The target is a cystatin domain-containing protein from Stentor coeruleus, and the binder is an antibody Fv made of one heavy and one light variable domain. Cystatins are best known as inhibitors of cysteine proteases. Every structure and every binding effect described here is a computed estimate, and only experiment can confirm it.

Target sequence: MKAGGFNAAQAATGEVQNIIEQVRNAVADQIGNVGEYRAHSFQRQVVAGTNYKVKVHIFGDQYIHIKVFVPLPYTQQPPQLSTCETGKTESDPIN

Starting binder, heavy then light: VH: QVQLQESGPGLVKPSETLSLTCAVSGYSISDVKGAGWIRQPPGKGLEWIGSILISGYTYYNPSLKSRVTISVDTSKNQFSLKLSSVTAADTAVYYCAGLGKSGEYFDNWGQGTLVTVSS VL: QSVLTQPPSVSAAPGQKVTISCSGSSSNIVLYSVSWYQQLPGTAPKLLIYDNNRRPSGIPDRFSGSKSGTSATLGITGLQTGDEADYYCGTLDDYLNSVFGGGTKLEIK

In silico complex, binder last:
């Protein structure tokens, strides 16, 4: 029971890809063409809902890190883009 | 080493409120993710009652939600459980357990306390 | 009522290997991490495995976990008489409520 936020990074799943698809337009609004837009790895934490940090492959060696908040189902709100950081590589740790 | 210790009355009368506390030691409670309450009727499996994040946000087992309140008191380094309108079906060993850092599991468990509901 | 299904019991001889299954659904095991708990007779549960396959400090590597699709598996190799216990899987559902399996009694014969 130590203080901390997110679990260790895990390989992306189809469920994580579905989550980031729901914020694709918000990402594109911030950075333009999102290319392949393939979730590579993620970290997750429970809050009142769930925060995801996702490493996303967009093109070639280029990755981005996005943070997405998934509200609880009773709110009937879709996933929400919190931050988008460009200029990442496959090996950059998710911050 | 976080240590958790449940305390409260071992005998509760039907229709009354079961009230337990979970004292946290080894860490400041503000440095933990939260805690859950889990019970186990004699000879049966584990039943999650609810969890509380250190922020105060709670999650409750839908089957118990109308009767349960879980709270945190950071000044006393304690989590609390209240279960109202108890019946003999609420007789169980009650555990508190610390949430792991992502909130998806229970990492440190108290030793448990038996609560018997009887007249 | 258990959302996660475990066999009621399994048995094996000392030194052998056993696996314990935990069957869930796309609303829990597929979405969220699986944890496993050991409950020795007369004691509180203890975390064995978290984040599907990670061991806390002090848990020997003869305990392992895996997850595939809607199922998770706890593996125990080199069985010892002290492993006789009840084993529970746990995860979150899609409302972030915790759910446990019904438990599996491991008997060492």
């Amino acid at each position: 029971m130590k203080a901390g936020g997110f679990n260790a990074a895990q390989a992306a799943t189809g469920e994580v890809q579905n989550i980031i698809e729901q914020v694709r337009n918000a990402v594109a609004d911030q950075i333009g063409n999102v290319g392949e837009y393939r979730a590579h790895s993620f970290q997750r934490q429970v809050v009142a809902g769930t925060n995801y940090k996702v490493k996303v492959h967009i093109f070639g060696d280029q990755y981005i890190h996005i943070k997405v908040f998934v509200p609880l189902p009773y709110t009937q709100q879709p996933p929400q883009l919190s931050t988008c950081e460009t200029g990442k590589t496959e090996s950059d740790p998710i911050n | 080493q976080v240590q958790l210790q449940e305390s409260g009355p071992g005998l509760v009368k039907p229709s009354e409120t079961l009230s337990l506390t979970c004292a946290v030691s080894g860490y400041s409670i503000s440095d933990v993710k939260g805690a859950g309450w889990i019970r186990q009727p004699p000879g049966k499996g584990l039943e999650w009652i609810g969890s509380i994040l250190i922020s105060g946000y709670t999650y409750y087992n839908p089957s118990l939600k109308s009767r349960v309140t879980i709270s945190v008191d950071t000044s006393k380094n304690q989590f609390s459980l209240k279960l109202s309108s108890v019946t003999a079906a609420d007789t169980a060993v009650y555990y508190c357990a610390g949430l792991g850092k992502s909130g998806e599991y229970f990492d440190n468990w108290g030793q448990g306390t038996l609560v018997t509901v009887s007249s | 009522q258990s959302v996660l299904t475990q066999p009621p019991s399994v048995s094996a001889a000392p030194g052998q290997k056993v696996t314990i299954s935990c069957s869930g659904s796309s609303s829990n095991i597929v979405l969220y991490s699986v944890s496993w708990y050991q409950q020795l007779p007369g004691t509180a549960p203890k975390l064995l495995i978290y984040d599907n396959n990670r061991r806390p400090s002090g848990i020997p590597d003869r305990f392992s976990g895996s997850k595939s699709g809607t199922s998770a598996t706890l593996g125990i190799t080199g069985l010892q008489t002290g492993d006789e216990a009840d084993y529970y899987c746990g995860t979150l559902d899609d409302y972030l409520n915790s759910v446990f399996g019904g438990g599996t009694k491991l008997e060492i014969k």

Residues are numbered sequentially along each chain as shown, not by an antibody scheme.

The starting design sits across three parts of the target: the N-terminal loop from A3 to Q10, the strand residues R44 to V46 with the V47-A48-G49 turn after them, and the L72-P73-Y74 stretch. On the heavy chain, Y57 and Y59 in CDR-H2 lie against the greasy patch formed by V46, A48 and L72, with L53 beside them on V47. In CDR-H3, S102 pairs backbone to backbone with the target's V46, while E104 forms a salt bridge with the target's R44. The light chain closes the other side: L31 meets E15, Y32 covers R44, R54 rests on A8, Y95 sits against P73, and L96 reaches G49 and L72. This design is the first baseline.

The first mutation is heavy S102->P, in CDR-H3. The serine rests against the target's N7 and shares a backbone hydrogen bond with V46. With S102->P, binding is predicted to come out far weaker than for the baseline, which stays as it is. The model cannot place the proline with confidence, so its contacts are unknown. A likely reason is that proline's rigid ring suits neither this tight spot nor the backbone pairing.

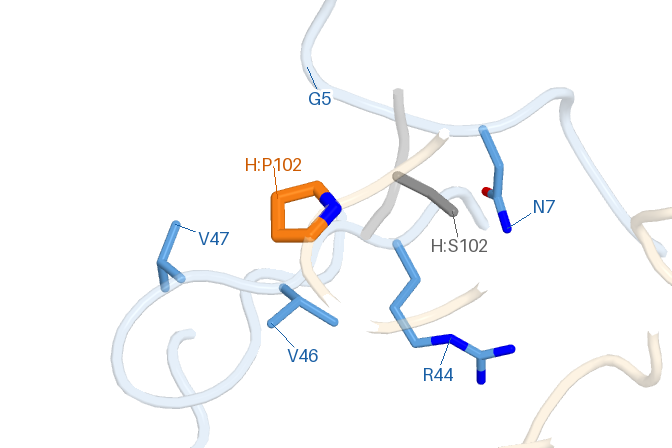
Heavy S102->P laid onto the earlier pose, with the old side chain gray, the new one orange and target residues G5, N7, R44, V46 and V47 blue. Only one of the repeated predictions is pictured each time, with dashes for its possible hydrogen bonds; some don't hold up in repeat predictions, and the text doesn't count them.

The same serine, with the same contacts to N7 and V46, is next replaced by an acid: heavy S102->E. The predicted affinity flag for this mutant reads down, and by a wide margin, so the baseline is unchanged. Again there is no reliable placement to read contacts from. Glutamate is much bulkier than serine, and that size is probably hard to fit here, even with the positively charged R44 nearby.

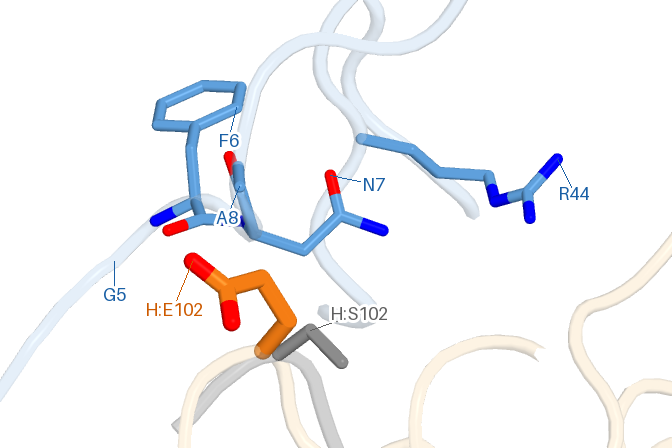
Heavy S102->E laid onto the earlier pose, with target residues G5, F6, N7, A8 and R44.

The next mutant changes two neighbors in CDR-L3, light Y95->M and light L96->V. Y95 sits on the target's P73, and L96 fills space against G49 and L72. Taken as a pair, these mutations appear to disfavor binding strongly in the prediction, and the baseline holds. Neither new side chain is confidently positioned. Valine is smaller than leucine and may cover the G49-L72 patch less well, but the pair does not show which change does the damage.

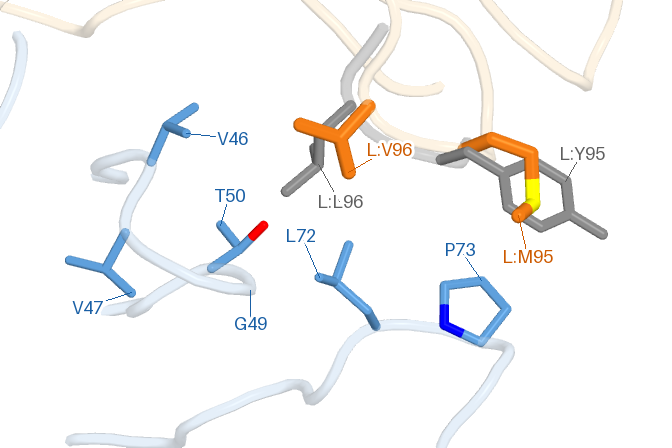
Light Y95->M and L96->V laid onto the earlier pose, with target residues V46, V47, G49, T50, L72 and P73.

In CDR-H2, the mutation is heavy Y57->R. The tyrosine lies on the target's A48 and L72 and hydrogen-bonds to Y74. What happens to predicted binding with Y57->R is that it goes down sharply, and the baseline is kept. The arginine has no dependable position in the model. A plausible reading is that a charged, flexible chain is a poor exchange for an aromatic ring on a largely nonpolar surface.

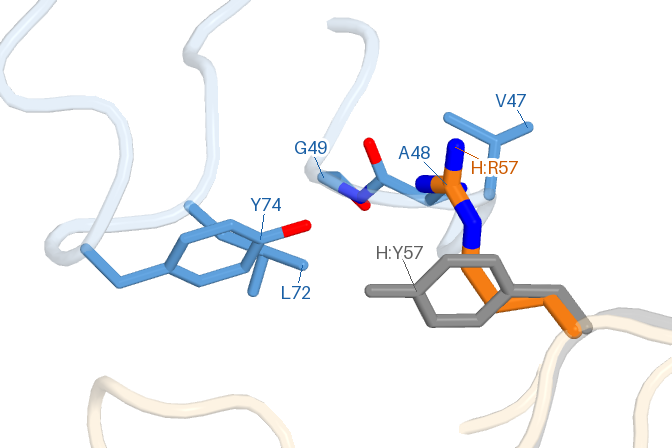
Heavy Y57->R laid onto the earlier pose, with target residues V47, A48, G49, L72 and Y74.

Two light-chain loops change together in the next mutant: Y32->H in CDR-L1 and D51->G in CDR-L2. Y32 covers the target's R44, while D51 only grazes N7 and A8. In the model, the pair renders the binder far less sticky toward the target, so neither mutation is carried forward. The new residues cannot be placed with confidence. Histidine is smaller than tyrosine and can carry a positive charge, which may sit badly beside R44, though the loss of D51's negative charge could contribute as well.

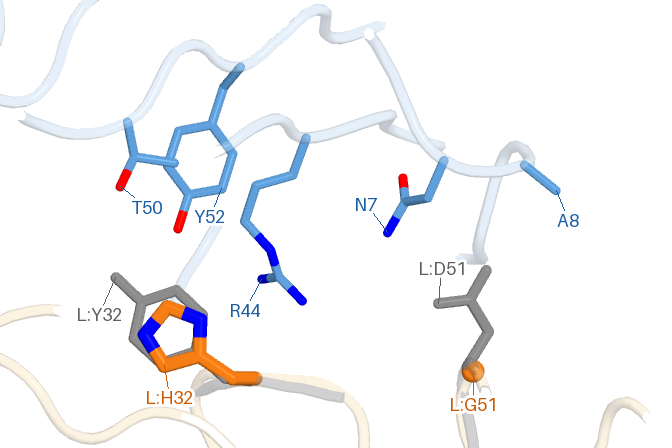
Light Y32->H and D51->G laid onto the earlier pose, with target residues N7, A8, R44, T50 and Y52.

Back in CDR-H3, the mutation is heavy G103->P, next door to S102. G103 makes only a marginal contact with the target's V46. The mutant is built from the baseline, and toward the target it is predicted to be much the weaker binder; the baseline stands. No trustworthy pose comes with it. Since the glycine itself touches so little, the cost more likely comes from the loop: glycine is flexible and proline is stiff.

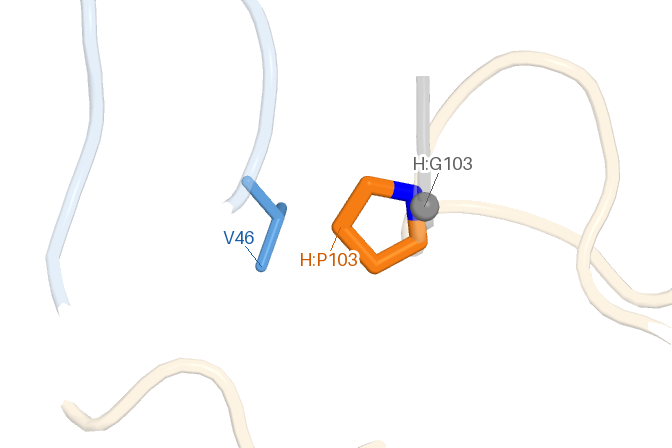
Heavy G103->P laid onto the earlier pose, with target residue V46.

Heavy S102 comes up again, this time as S102->Y, which puts a large aromatic ring where the serine meets N7 and pairs with V46. With this mutation, binding is predicted to be far weaker than for the baseline, which does not move. The tyrosine's position is uncertain too. Proline, glutamate and tyrosine differ in charge and polarity but are all larger than serine, so limited room is the simplest shared explanation.

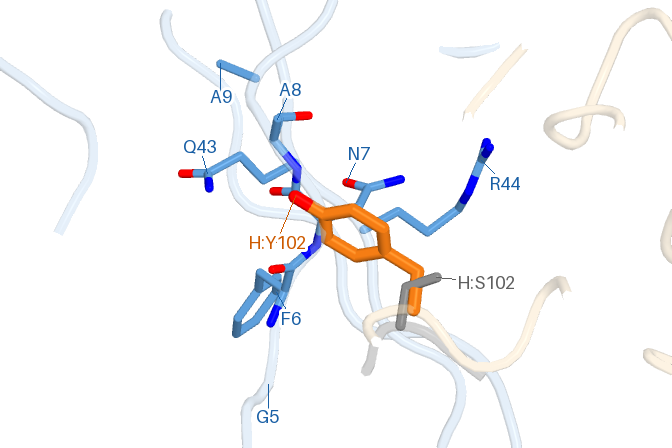
Heavy S102->Y laid onto the earlier pose, with target residues G5, F6, N7, A8, A9, Q43 and R44.

The next mutant joins heavy Y57->A with light D94->L. Y57 is the CDR-H2 ring on A48 and L72 with its hydrogen bond to Y74; D94, in CDR-L3, just reaches P73. For the pair, the predicted affinity flag is firmly down, and the baseline remains. Neither replacement is reliably placed. Alanine is too small to cover what the tyrosine covers, which may account for much of the drop, but the contribution of D94->L cannot be separated.

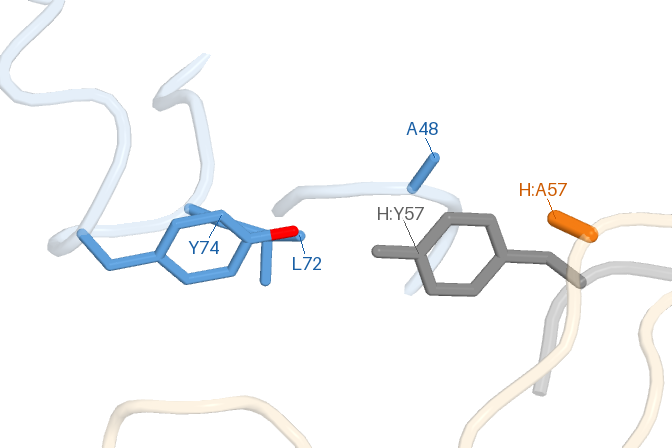
Heavy Y57->A, with target residues A48, L72 and Y74.

Heavy K33->M is a change in CDR-H1. The lysine's side chain hydrogen-bonds to the backbone of the target's V46. Taken on its own, K33->M appears to be binding-neutral in the prediction, and the baseline is retained. The methionine lies against G4 and V46 instead, so a nonpolar contact probably makes up for the lost hydrogen bond.

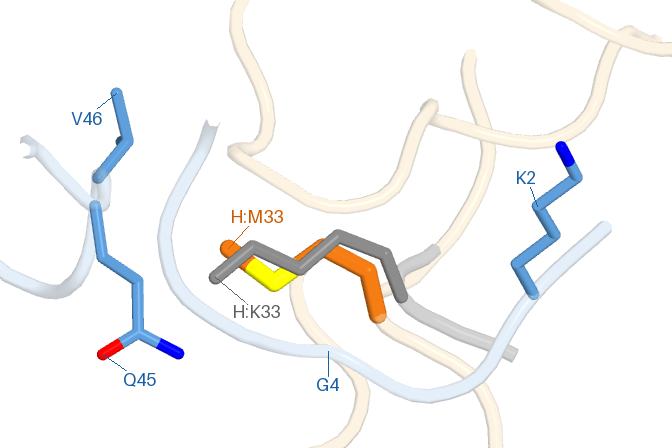
Heavy K33->M, with target residues K2, G4, Q45 and V46.

Light Y95->Q now tests the CDR-L3 tyrosine alone, with its contact on P73. What happens to predicted binding is that it stays about where it was, so the baseline keeps its tyrosine. The glutamine still rests on P73, which suggests that this edge of the interface does not depend on an aromatic ring.

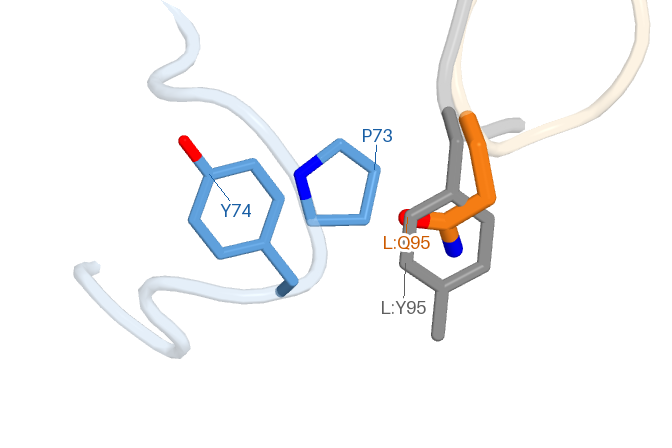
Light Y95->Q, with target residues P73 and Y74.

One residue earlier is light D94->R, replacing an acid that only grazes P73 with a base. In the model, D94->R renders the binder far stickier toward the target, and the mutant becomes the new baseline. The arginine touches P73 no more than the aspartate does. Elsewhere, heavy K33 now rests on G4 and light Y32 gains a hydrogen bond to T50. The reversal of charge may act at longer range, but these contacts do not explain so large a gain.

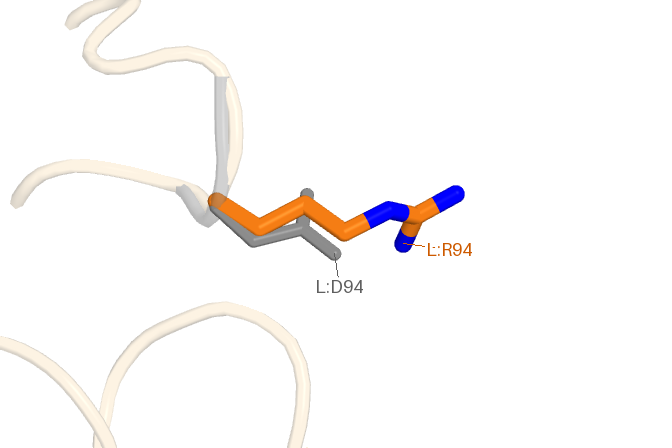
Light D94->R, where no target residue is close enough to be drawn.

On this new baseline, the mutation is heavy S102->G. The serine still sits on N7 and pairs with the backbone of V46. The mutant is built from the baseline, and toward the target it is predicted to be the stronger binder, so the glycine is carried forward. G102 now shares backbone hydrogen bonds with G4, G5 and V46, and light R54 gains a hydrogen bond to the backbone of A9. In return, heavy K101 gives up its contact and backbone bond with G5, and light S33 loses its hydrogen bond to R44. Having no side chain probably lets the loop pair more closely with the target.

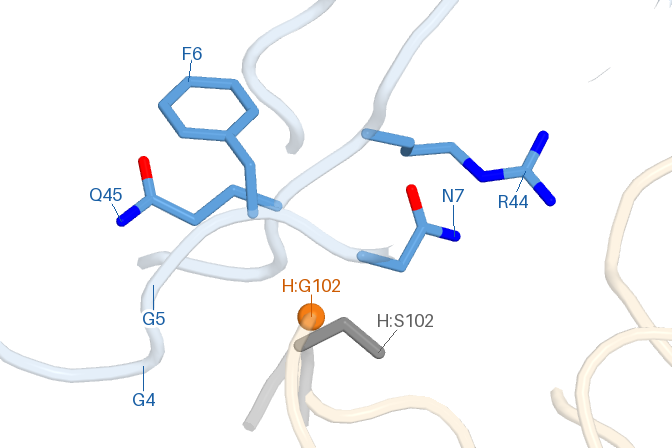
Heavy S102->G, with target residues G4, G5, F6, N7, R44 and Q45.

Two neighbors in CDR-H2 change next, heavy L53->V and heavy I54->L. L53 lies on the target's V46 and V47, while I54 has no lasting contact. With the pair, binding is predicted to be about equal to the baseline, which stays. V53 keeps V47 but not V46, L54 only brushes Q45, and light Y32 loses its bond to T50. All of these side chains are nonpolar, so the patch probably changes little in character.

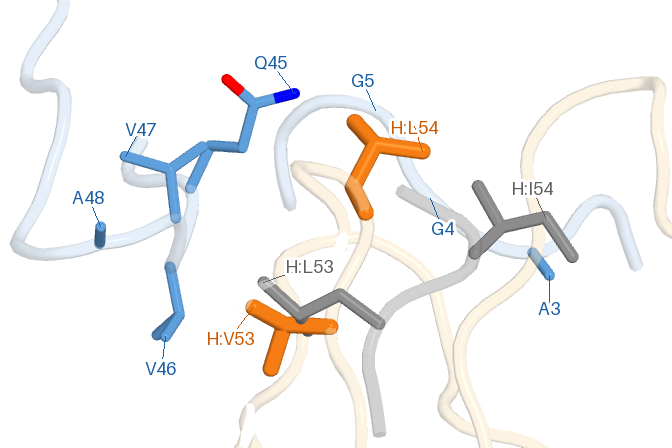
Heavy L53->V and I54->L, with target residues A3, G4, G5, Q45, V46, V47 and A48.

The next mutant pairs heavy K33->S in CDR-H1 with light Y32->F in CDR-L1. K33 rests on G4; Y32 covers R44 and hydrogen-bonds to T50. The predicted affinity flag reads up, and both mutations enter the baseline. S33 hardly meets G4, while F32 stays on R44 without the T50 bond. The aromatic surface over R44 is evidently what survives, though the pair does not reveal which change brings the gain.

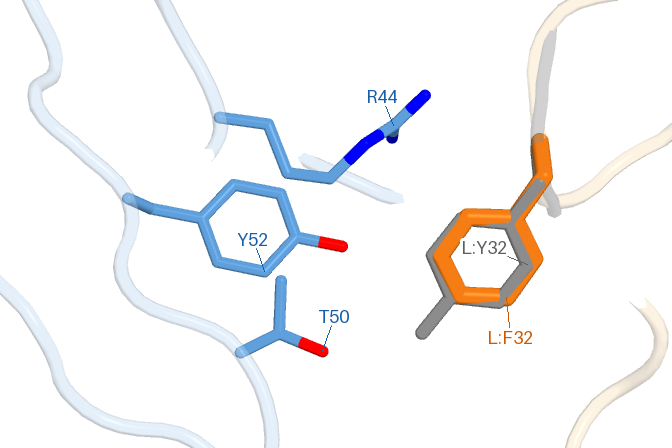
Light Y32->F, with target residues R44, T50 and Y52.

Heavy G102->L returns a side chain to CDR-H3, where the glycine pairs with the backbones of G5 and V46. Taken on its own, G102->L appears to disfavor binding strongly in the prediction, and the glycine stays. The leucine does find contacts, on F6 and R44, and it keeps the V46 pairing. It loses the one with G5, though, and E104 drops its hydrogen bond to N7. Light S33 regains a bond to R44. Added bulk probably disturbs the fit here more than its new contacts repay.

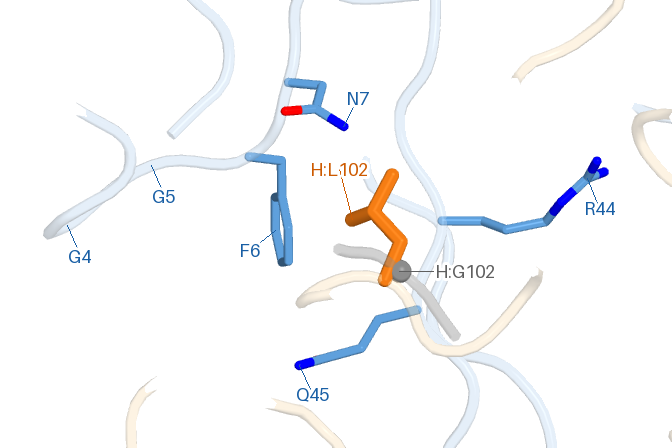
Heavy G102->L, with target residues G4, G5, F6, N7, R44 and Q45.

Both CDR-H2 tyrosines change in the next mutant, heavy Y57->R and heavy Y59->G. Y57 lies on A48 and L72; Y59 lies on V46 and L72, and its side chain hydrogen-bonds to the backbone of V47 and G49. What happens to predicted binding is a steep fall, and the baseline keeps both rings. R57 holds A48 but leaves L72, G59 has no steady contact, and L53 comes off V46. Light L96 picks up V46, evidently too little to compensate. Losing two aromatic side chains from a nonpolar patch is the likely cause, with the shares unresolved.

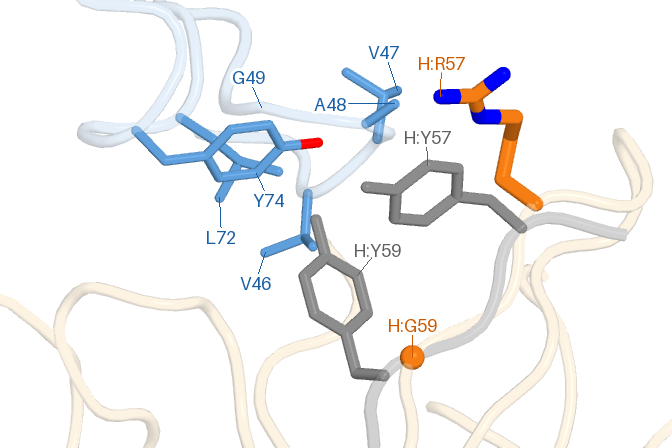
Heavy Y57->R and Y59->G, with target residues V46, V47, A48, G49, L72 and Y74.

The last mutation is light F32->I, which takes away the ring lying on R44. In the model it renders the binder less sticky toward the target, and the baseline is unchanged. I32 meets R44 only through a backbone hydrogen bond. Nearby, L31 loses both E15 and its own backbone bond to R44, and E104 trades its bond to N7 for contact with V46. An aromatic ring probably suits the arginine better than a branched aliphatic chain does.

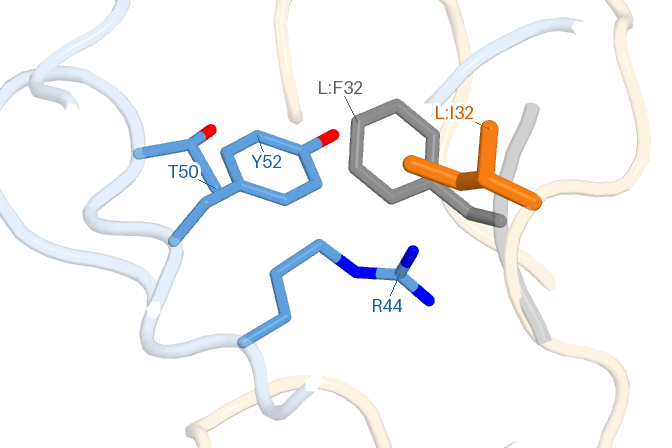
Light F32->I, with target residues R44, T50 and Y52.

The best design is therefore the baseline carrying heavy K33->S and S102->G with light Y32->F and D94->R. It is predicted to bind far more strongly than the starting design.

Final binder, heavy then light: VH: QVQLQESGPGLVKPSETLSLTCAVSGYSISDVSGAGWIRQPPGKGLEWIGSILISGYTYYNPSLKSRVTISVDTSKNQFSLKLSSVTAADTAVYYCAGLGKGGEYFDNWGQGTLVTVSS VL: QSVLTQPPSVSAAPGQKVTISCSGSSSNIVLFSVSWYQQLPGTAPKLLIYDNNRRPSGIPDRFSGSKSGTSATLGITGLQTGDEADYYCGTLDRYLNSVFGGGTKLEIK

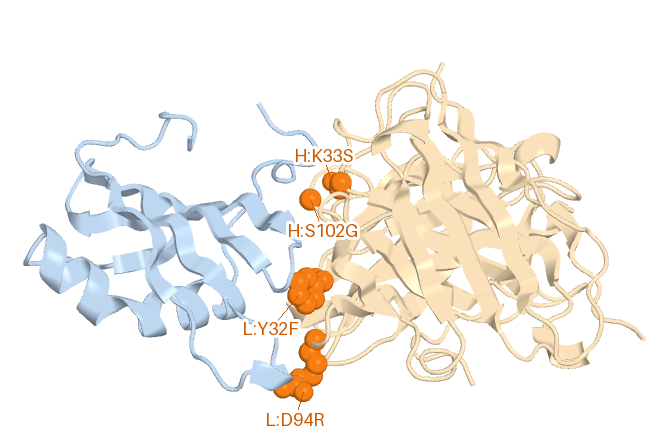
The whole final complex, target pale blue and binder pale orange, with the side chains that differ from the start as orange spheres.

For whoever takes this target on next, the predictions favor keeping the heavy-chain tyrosines on the nonpolar patch of V46, A48 and L72. Every mutant that changes Y57 falls far; Y59 changes only alongside it, so its own weight is less certain. L53 seems to need only a nonpolar side chain. Heavy 102 wants glycine: serine is acceptable, while proline, glutamate, tyrosine and leucine are all predicted to be costly. Proline is also best kept out of 103. E104 is never varied, but its salt bridge with R44 is a good reason to leave it alone.

On the light chain, position 32 favors a tyrosine or phenylalanine ring over R44. Isoleucine is weaker, and histidine fails in company with D51->G. Arginine at 94 is strongly favored for reasons the contacts do not show. Position 95 accepts tyrosine or glutamine on P73, and L96 is prudent to keep, since its only change comes within a failing pair. Heavy 33 is forgiving: methionine is neutral, and serine appears in a mutant that improves. The main things to avoid are bulk or stiffness in the CDR-H3 tip and the loss of aromatic cover in CDR-H2 and CDR-L1.